The target was an EthD domain-containing protein from the fungus Periconia, and the sequence used here may be just one domain of it. The site ran from a helical stretch rich in charged side chains, through a loop, to a short piece of strand, and included a few hydrophobic residues.

The target sequence: MSTSTAKPAVIITCLYPRVPEFSFNTDYYLSTHIPLAKELWGPLGMGRVSVAEVTGSPDYAYKITIEFKDLESWETALEDESTRRLGDDGKNFTNSKPVFIAGNVIG

The starting design, a minibinder of 73 residues: MAYSYSVEEQEEQLRRLRRIVREQGSYTLALEFFFFYFISAPDVADELYREALAIVRYLRRNGGNAREYLEEQ

The predicted pose of the binder on its target:
């Protein structure tokens, strides 16, 4: 398995909006959800994952940056049936529906 | 679990996905819609998920000529 130091062609941003009665179990997210994502998406071209608590924004609480080898790898991951497990796992750590934004790296 | 959808809502979302494919034929739009309503929300009924997935996979494979597929379903 190649190292995650290779420059990705795609970056995915995952944002969790601040919603009424916002709830987010960060210990579960970091200890269970992120490892699950690495298990399922690692073989499909996912590289580095960074989780950040958002500062200064009224709209978003958490920002996750996910590197993927290329756009086709990201599209394949979304079509992989195991990816449902990641969506279903959301009920175990948050009441906020995430937004995902994919972008091609140009610099 | 405030953001899960009822089965009735999921059925409407599937109809909306079919409309996006029929009217626009855009894999990118269909994939984003699929991810938002059928992946990133928990507790989607398996039959509805599989129908949505099949539509997206067909569109990816066939470059937006998914109208024939929808008519066969």
């Amino acid at each position: 398995m190649s190292t995650s130091t290779a420059k990705p062609a795609v970056i995915i941003t995952c944002l969790y909006p601040r919603v009424p009665e916002f709830s987010f179990n960060t210990d579960y997210y970091l200890s269970t959800h992120i490892p699950l994502a690495k298990e399922l998406w690692g073989p499909l071209g996912m590289g580095r994952v960074s989780v950040a608590e958002v500062t200064g924004s009224p709209d978003y609480a958490y920002k996750i940056t996910i590197e993927f080898k290329d756009l086709e790898s990201w599209e394949t991951a979304l079509e992989d049936e195991s990816t449902r497990r990641l969506g279903d796992d959301g009920k175990n750590f948050t009441n906020s529906k995430p937004v995902f934004i994919a972008g091609n790296v140009i610099g | 679990m405030a953001y899960s959808y009822s089965v009735e809502e999921q059925e409407e979302q599937l109809r909306r996905l079919r409309r996006i494919v029929r009217e626009q034929g855009s894999y990118t739009l269909a994939l984003e819609f699929f991810f938002f309503y059928f992946i990133s929300a928990p507790d989607v009924a398996d039959e509805l998920y599989r129908e949505a997935l099949a539509i997206v996979r067909y569109l990816r494979r066939n470059g937006g000529n998914a109208r024939e597929y929808l008519e066969e379903q």

All structures and effects of sequence changes were inferred from computer predictions, not measured. Each variant was made from the best design so far, called the parent, and compared with it.

In the starting model, the binder's second helix lay against the target's Trp74, Leu78 and Phe100, and its third helix faced the target's Glu75, Glu79, Glu81 and Arg84. The loop between these helices and the binder's N-terminal tail reached the target between Arg84 and Lys97.

The first variant combined Phe36Leu and Tyr49Ala. The binder's Phe36 had rested against target Lys97 and made a backbone hydrogen bond to it, while Tyr49 leaned on target Arg84. The pair was predicted to be severely damaging. Leu36 only grazed Lys97, and although Ala49 still touched Arg84, the salt bridge from binder Arg50 to target Glu81 disappeared. Removing both rings probably took too much support from the interface, though either change could have been responsible.

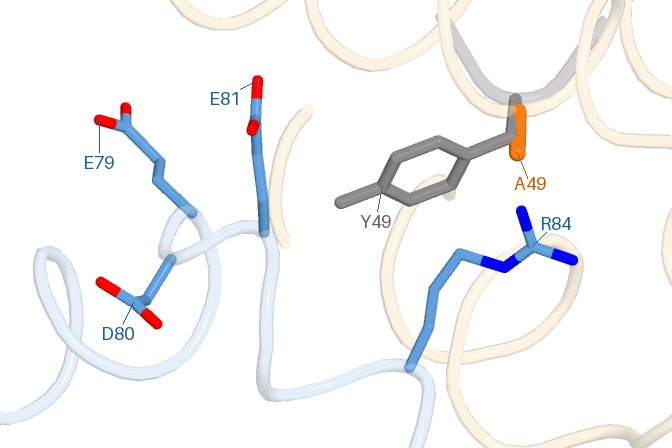
Tyr49Ala, with the old side chain in gray, the new one in orange, and target Glu79, Asp80, Glu81 and Arg84 in blue. Each close-up shows one of several predicted models, with close polar atoms joined by dashes; the text counts only contacts that most of the models share.

Phe35Val altered a second-helix residue whose ring sat against the target's Trp74, Leu78 and Phe100. This change was predicted to be advantageous, and the variant became the parent. Valine kept Leu78 and Phe100 but no longer reached Trp74. Nearby, binder Ser40 gave up a hydrogen bond to target Lys97 and settled against Lys97 and Pro98. Phenylalanine may have been too bulky or rigid for the helix to sit comfortably on this hydrophobic patch.

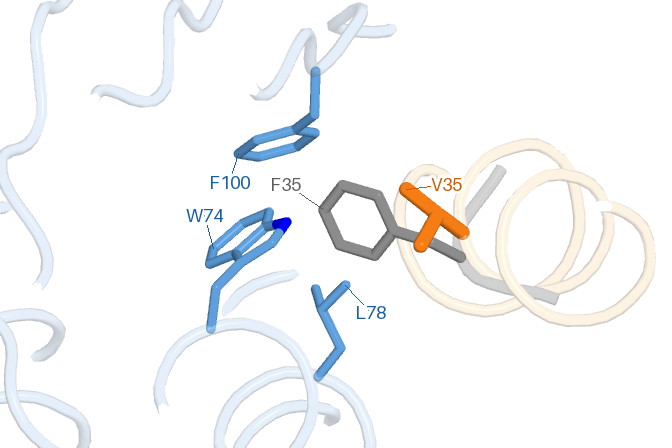
Phe35Val beside target Trp74, Leu78 and Phe100.

Tyr3Phe and Ser40Ala each removed a hydroxyl group from the binder. In the parent, Tyr3 touched target Lys97, and Ser40 touched Lys97 and Pro98. Together they were predicted to be tolerated, with no gain, so the parent stayed. Both new residues kept the same partners, suggesting that neither hydroxyl contributed much here.

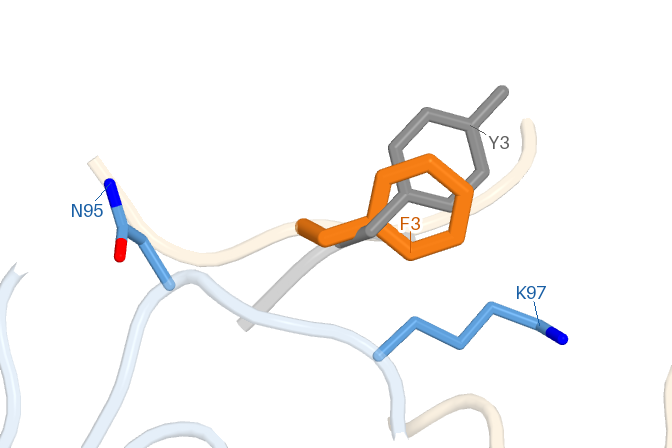
Tyr3Phe with target Asn95 and Lys97.

Ala41Ser added a hydroxyl to the binder's central loop, where alanine had only brushed target Gly87. The prediction was that this was tolerated, and the parent was retained. Ser41 formed a hydrogen bond to target Lys97, while its neighbor Ser40 lost contact with that lysine. A surface hydrogen bond competes with water, which may explain why it brought no net benefit.

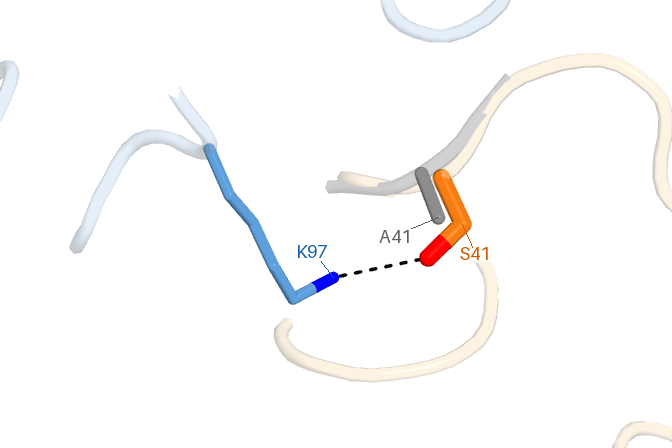
Ala41Ser and target Lys97.

Tyr3Phe then appeared with Asp46Glu. The binder's Tyr3 lay against target Lys97, and Asp46, in the third helix, formed a salt bridge with target Arg84. This variant was also predicted to be tolerated, without displacing the parent. Phe3 spread across the target's Lys91 and Thr94 through Lys97, whereas Glu46 touched Arg84 without the salt bridge. A gain may have offset a loss, or neither may have mattered much.

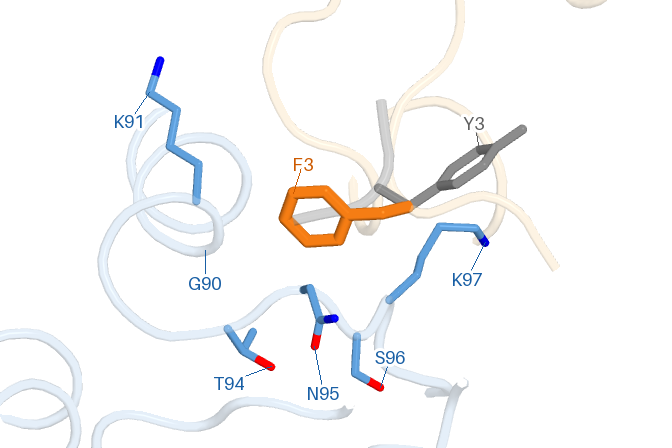
Tyr3Phe alongside target Gly90, Lys91 and Thr94 through Lys97.

Tyr27Phe and Arg57His both involved partners of target Glu79. The binder's Tyr27 had hydrogen bonded to it while lying against both it and Glu75, and Arg57 had rested on Glu79 and bonded to its backbone. The combination was predicted to be damaging. Phe27 kept only Glu75, and binder Val56 also lost touch with Glu79, although His57 made a hydrogen bond to it. A looser hold around this glutamate was the likely cost, but the two changes could not be separated.

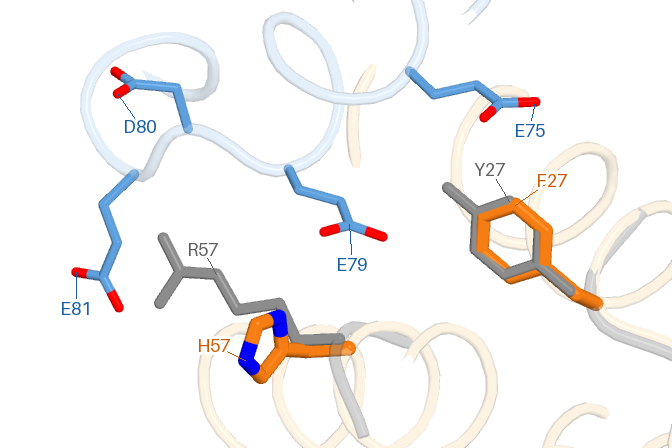
Tyr27Phe and Arg57His with target Glu75, Glu79, Asp80 and Glu81.

Val35Leu came paired with Ser40Ala. The binder's Val35 contacted target Leu78 and Phe100, and Ser40 sat against target Lys97 and Pro98. Predicted to be advantageous, both changes were carried into a new parent. Leu35 reached Trp74 while keeping valine's partners, and Ala40 made a backbone hydrogen bond to Lys97 while staying against Pro98. Leucine plausibly offered more reach than valine without the bulk of phenylalanine. Ser40Ala had brought no gain in its earlier pairing, but it could have contributed here.

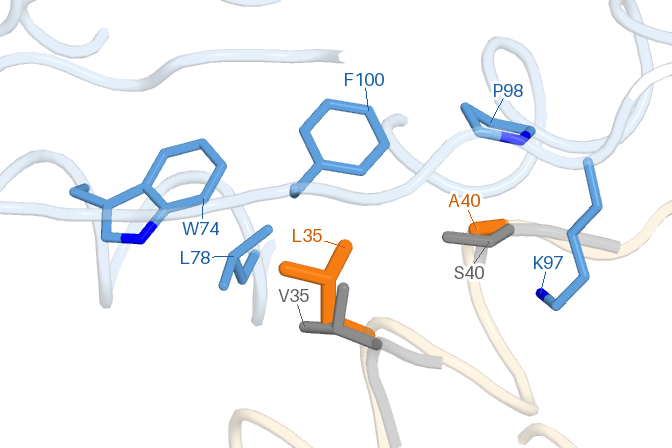
Val35Leu and Ser40Ala among target Trp74, Leu78, Lys97, Pro98 and Phe100.

Tyr27Glu replaced the binder tyrosine that lay across target Glu75 and Glu79 and hydrogen bonded to the latter. On its own, this change was predicted to be severely damaging. Glu27 lost those interactions and placed a negative charge close to Glu75, and the backbone bond from binder Ala40 to target Lys97 vanished too. Repulsion from this acidic surface probably compounded the loss of the ring and its hydroxyl.

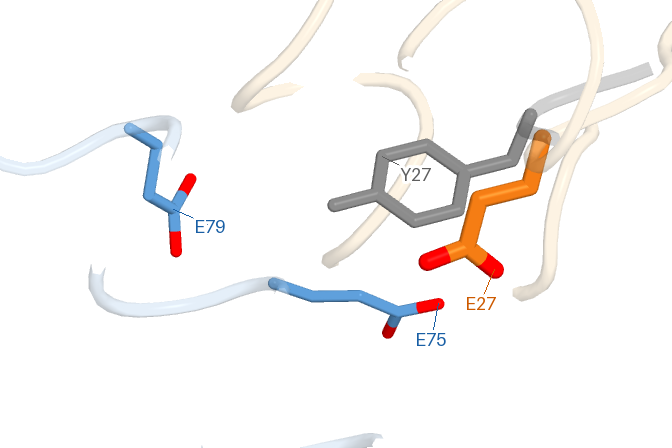
Tyr27Glu facing target Glu75 and Glu79.

The next variant carried Ala2Pro and Leu35Val. Ala2, in the binder's tail, had no lasting contact with the target, while Leu35 touched the target's Trp74, Leu78 and Phe100. These changes were predicted to be damaging. Pro2 remained free of the target, Val35 fell short of Trp74, and the binder lost both Leu31's contact with target Glu75 and Ala40's bond to target Lys97. The shorter side chain at position 35 seemed the likelier cause.

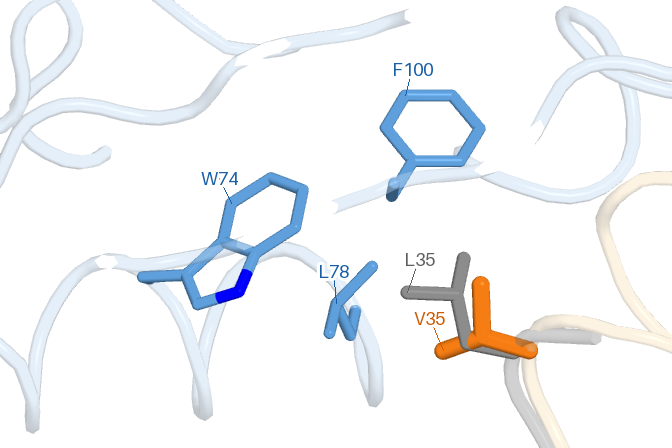
Leu35Val next to target Trp74, Leu78 and Phe100.

Ala2Pro was also combined with Glu72Ala, in the binder's fourth helix. Neither original residue engaged the target consistently. The pair was predicted to be tolerated, leaving the parent in place. The replacements made no stable contacts either, which strengthened the inference that valine, more than proline, had hurt the preceding variant.

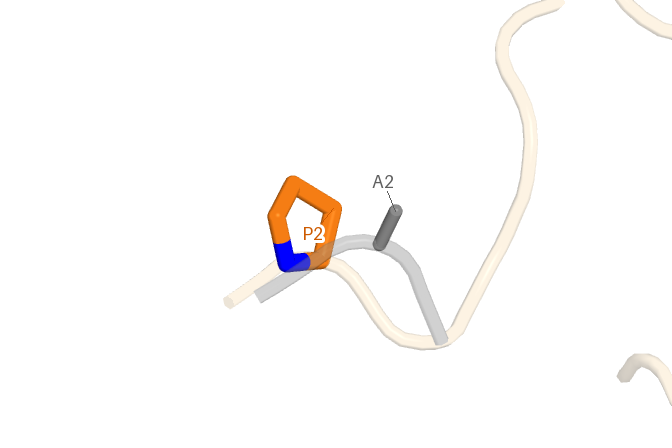
Ala2Pro, with no target residue near enough to be drawn.

Phe34Val and Ile39Tyr both fell in the binder's second helix. Phe34 had made only glancing contact with target Leu78, whereas Ile39 nestled against Leu78 and Thr83. The effect was predicted to be severely damaging. The binder could not be placed on the target with confidence, so there were no new contacts to interpret. Tyrosine may have been too large for the space, or losing Phe34 may have unsettled the binder's own fold.

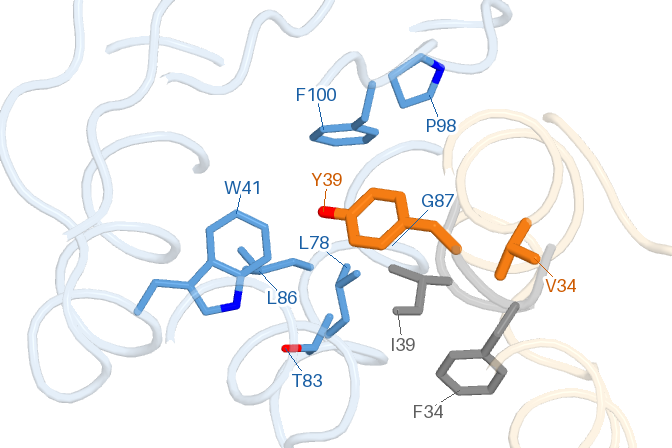
Phe34Val and Ile39Tyr with nearby target residues, including Leu78, Thr83, Leu86 and Phe100.

Ala41Ser returned on the current parent, in which the binder's alanine lightly touched target Gly87, Asp88 and Lys97. It was again predicted to be tolerated and was not kept. Serine hydrogen bonded to Lys97 as before, so on two different parents this added bond brought no clear improvement.

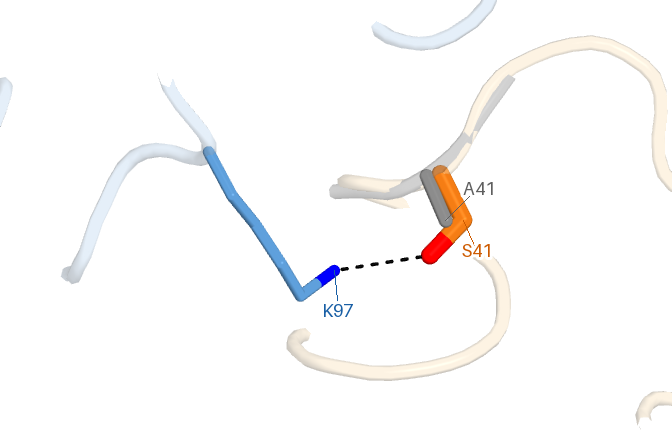
Ala41Ser near target Lys97.

Phe36Tyr was tried with Asp43His. The binder's Phe36 lay against target Lys97 and made a backbone hydrogen bond to it. Asp43 formed a salt bridge with target Lys91 and a backbone hydrogen bond to target Asp88, whose like charge sat close by. This combination was predicted to be tolerated, and the parent stood. Tyr36 behaved as phenylalanine had, while His43 kept only the backbone bond. Relief from the repulsion may have balanced the missing salt bridge.

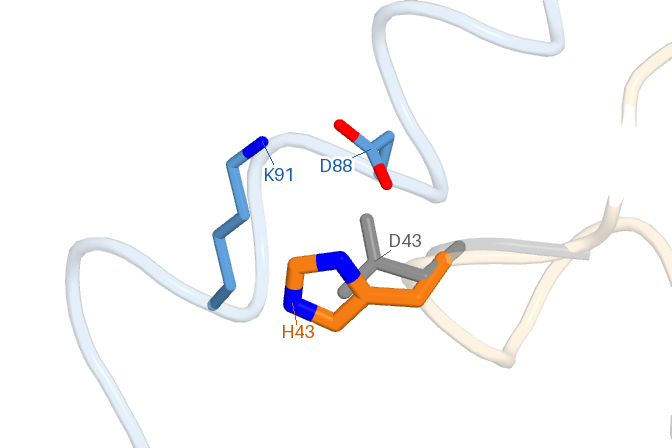
Asp43His with target Asp88 and Lys91.

Leu35Val and Phe36Arg changed adjacent binder residues, the first touching target Trp74, Leu78 and Phe100 and the second engaging target Lys97. The variant was predicted to be damaging. Val35 again missed Trp74, and Arg36 kept the backbone bond but no longer lay against Lys97, which also lost its bond to binder Ala40. Arginine could be a poor neighbor for lysine, but Leu35Val had already featured in a similar setback, so arginine's share was unclear.

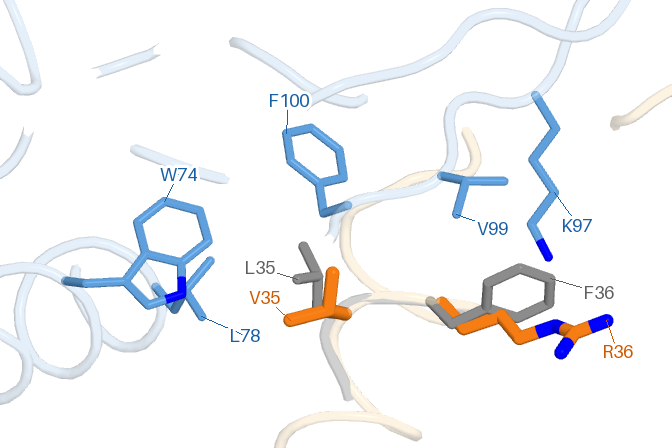
Leu35Val and Phe36Arg with target Trp74, Leu78, Lys97, Val99 and Phe100.

Leu53Ile and Val56Leu reshaped two residues of the binder's third helix that both rested on target Glu79. Though chemically conservative, they were predicted to be damaging together. Ile53 contacted target Glu81 instead, and Leu56 scarcely reached Glu79. Farther away, binder Ala40 lost its bond to target Lys97, and binder Pro42 parted from target Lys91. Different branching and size may have shifted how the whole binder sat.

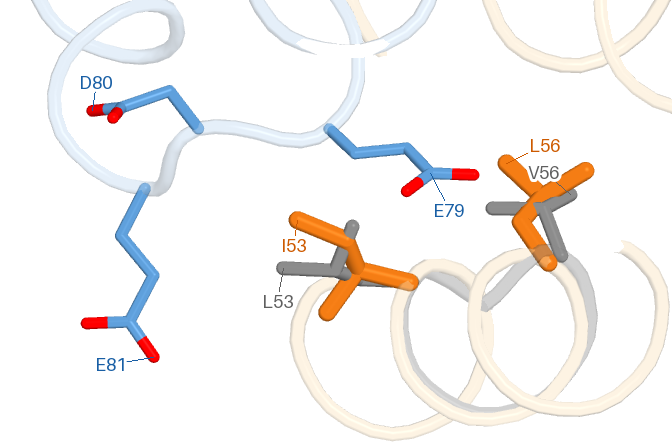
Leu53Ile and Val56Leu beside target Glu79, Asp80 and Glu81.

Tyr3Phe was tested alone on a parent whose Tyr3 stretched along the target loop from Asn95 to Pro98. It was predicted to be tolerated, and the parent was unchanged. Phe3 retained only Lys97, suggesting that the tail's wider contacts added little.

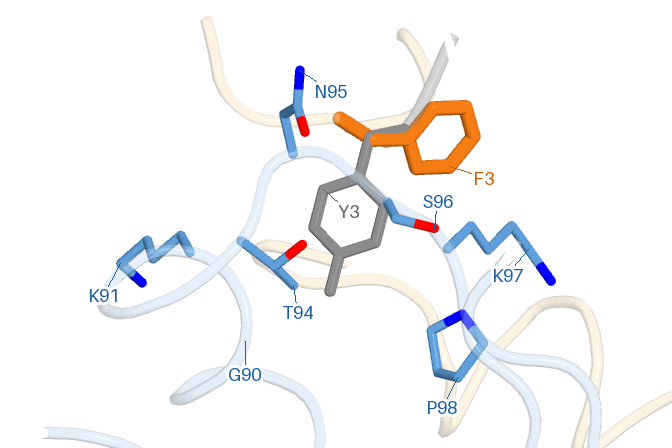
Tyr3Phe with target Gly90, Lys91 and Thr94 through Pro98.

The best design overall was therefore the one produced by Val35Leu and Ser40Ala. It differed from the start by Phe35Leu and Ser40Ala, a combination predicted to be advantageous, and its interface was modelled with confidence.

Its sequence: MAYSYSVEEQEEQLRRLRRIVREQGSYTLALEFFLFYFIAAPDVADELYREALAIVRYLRRNGGNAREYLEEQ

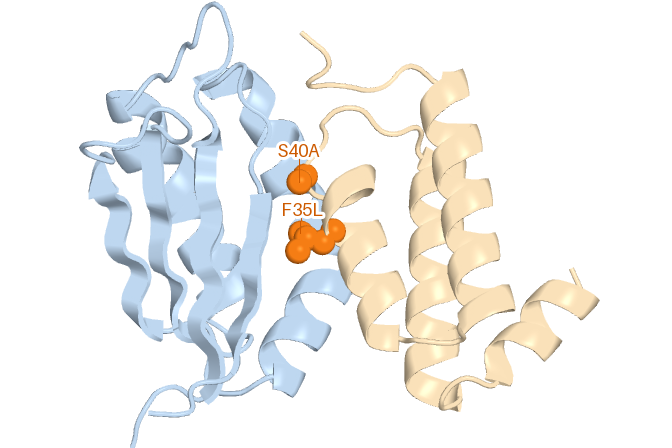
The whole final complex, with the target in pale blue, the binder in pale orange, and binder Leu35 and Ala40 as orange spheres.

Against this target, the predictions favored a medium-sized hydrophobic side chain at binder position 35, where leucine spanned the target's Trp74, Leu78 and Phe100 and appeared to fit better than valine or phenylalanine. Beside it, they favored an aromatic ring at position 36 against target Lys97, with a small residue at 40 whose backbone could bond to that lysine. Along the acidic helix, the preferred binder kept Tyr27, Leu53, Val56 and Arg57 around target Glu79. It also kept Phe34, Ile39 and Tyr49, although the evidence for most of these positions came from paired changes.

The clearest thing to avoid was a negative charge at binder position 27, next to target Glu75. The predictions also argued against removing the rings at 36 and 49 together, shrinking 34 while enlarging 39, or reshaping the side chains around target Glu79. Binder positions 2, 3, 41, 43, 46 and 72 accepted the substitutions tried. Overall, the models favored a close fit on the hydrophobic patch and a compatible surface for the neighboring glutamates over extra contacts from the loop or tail.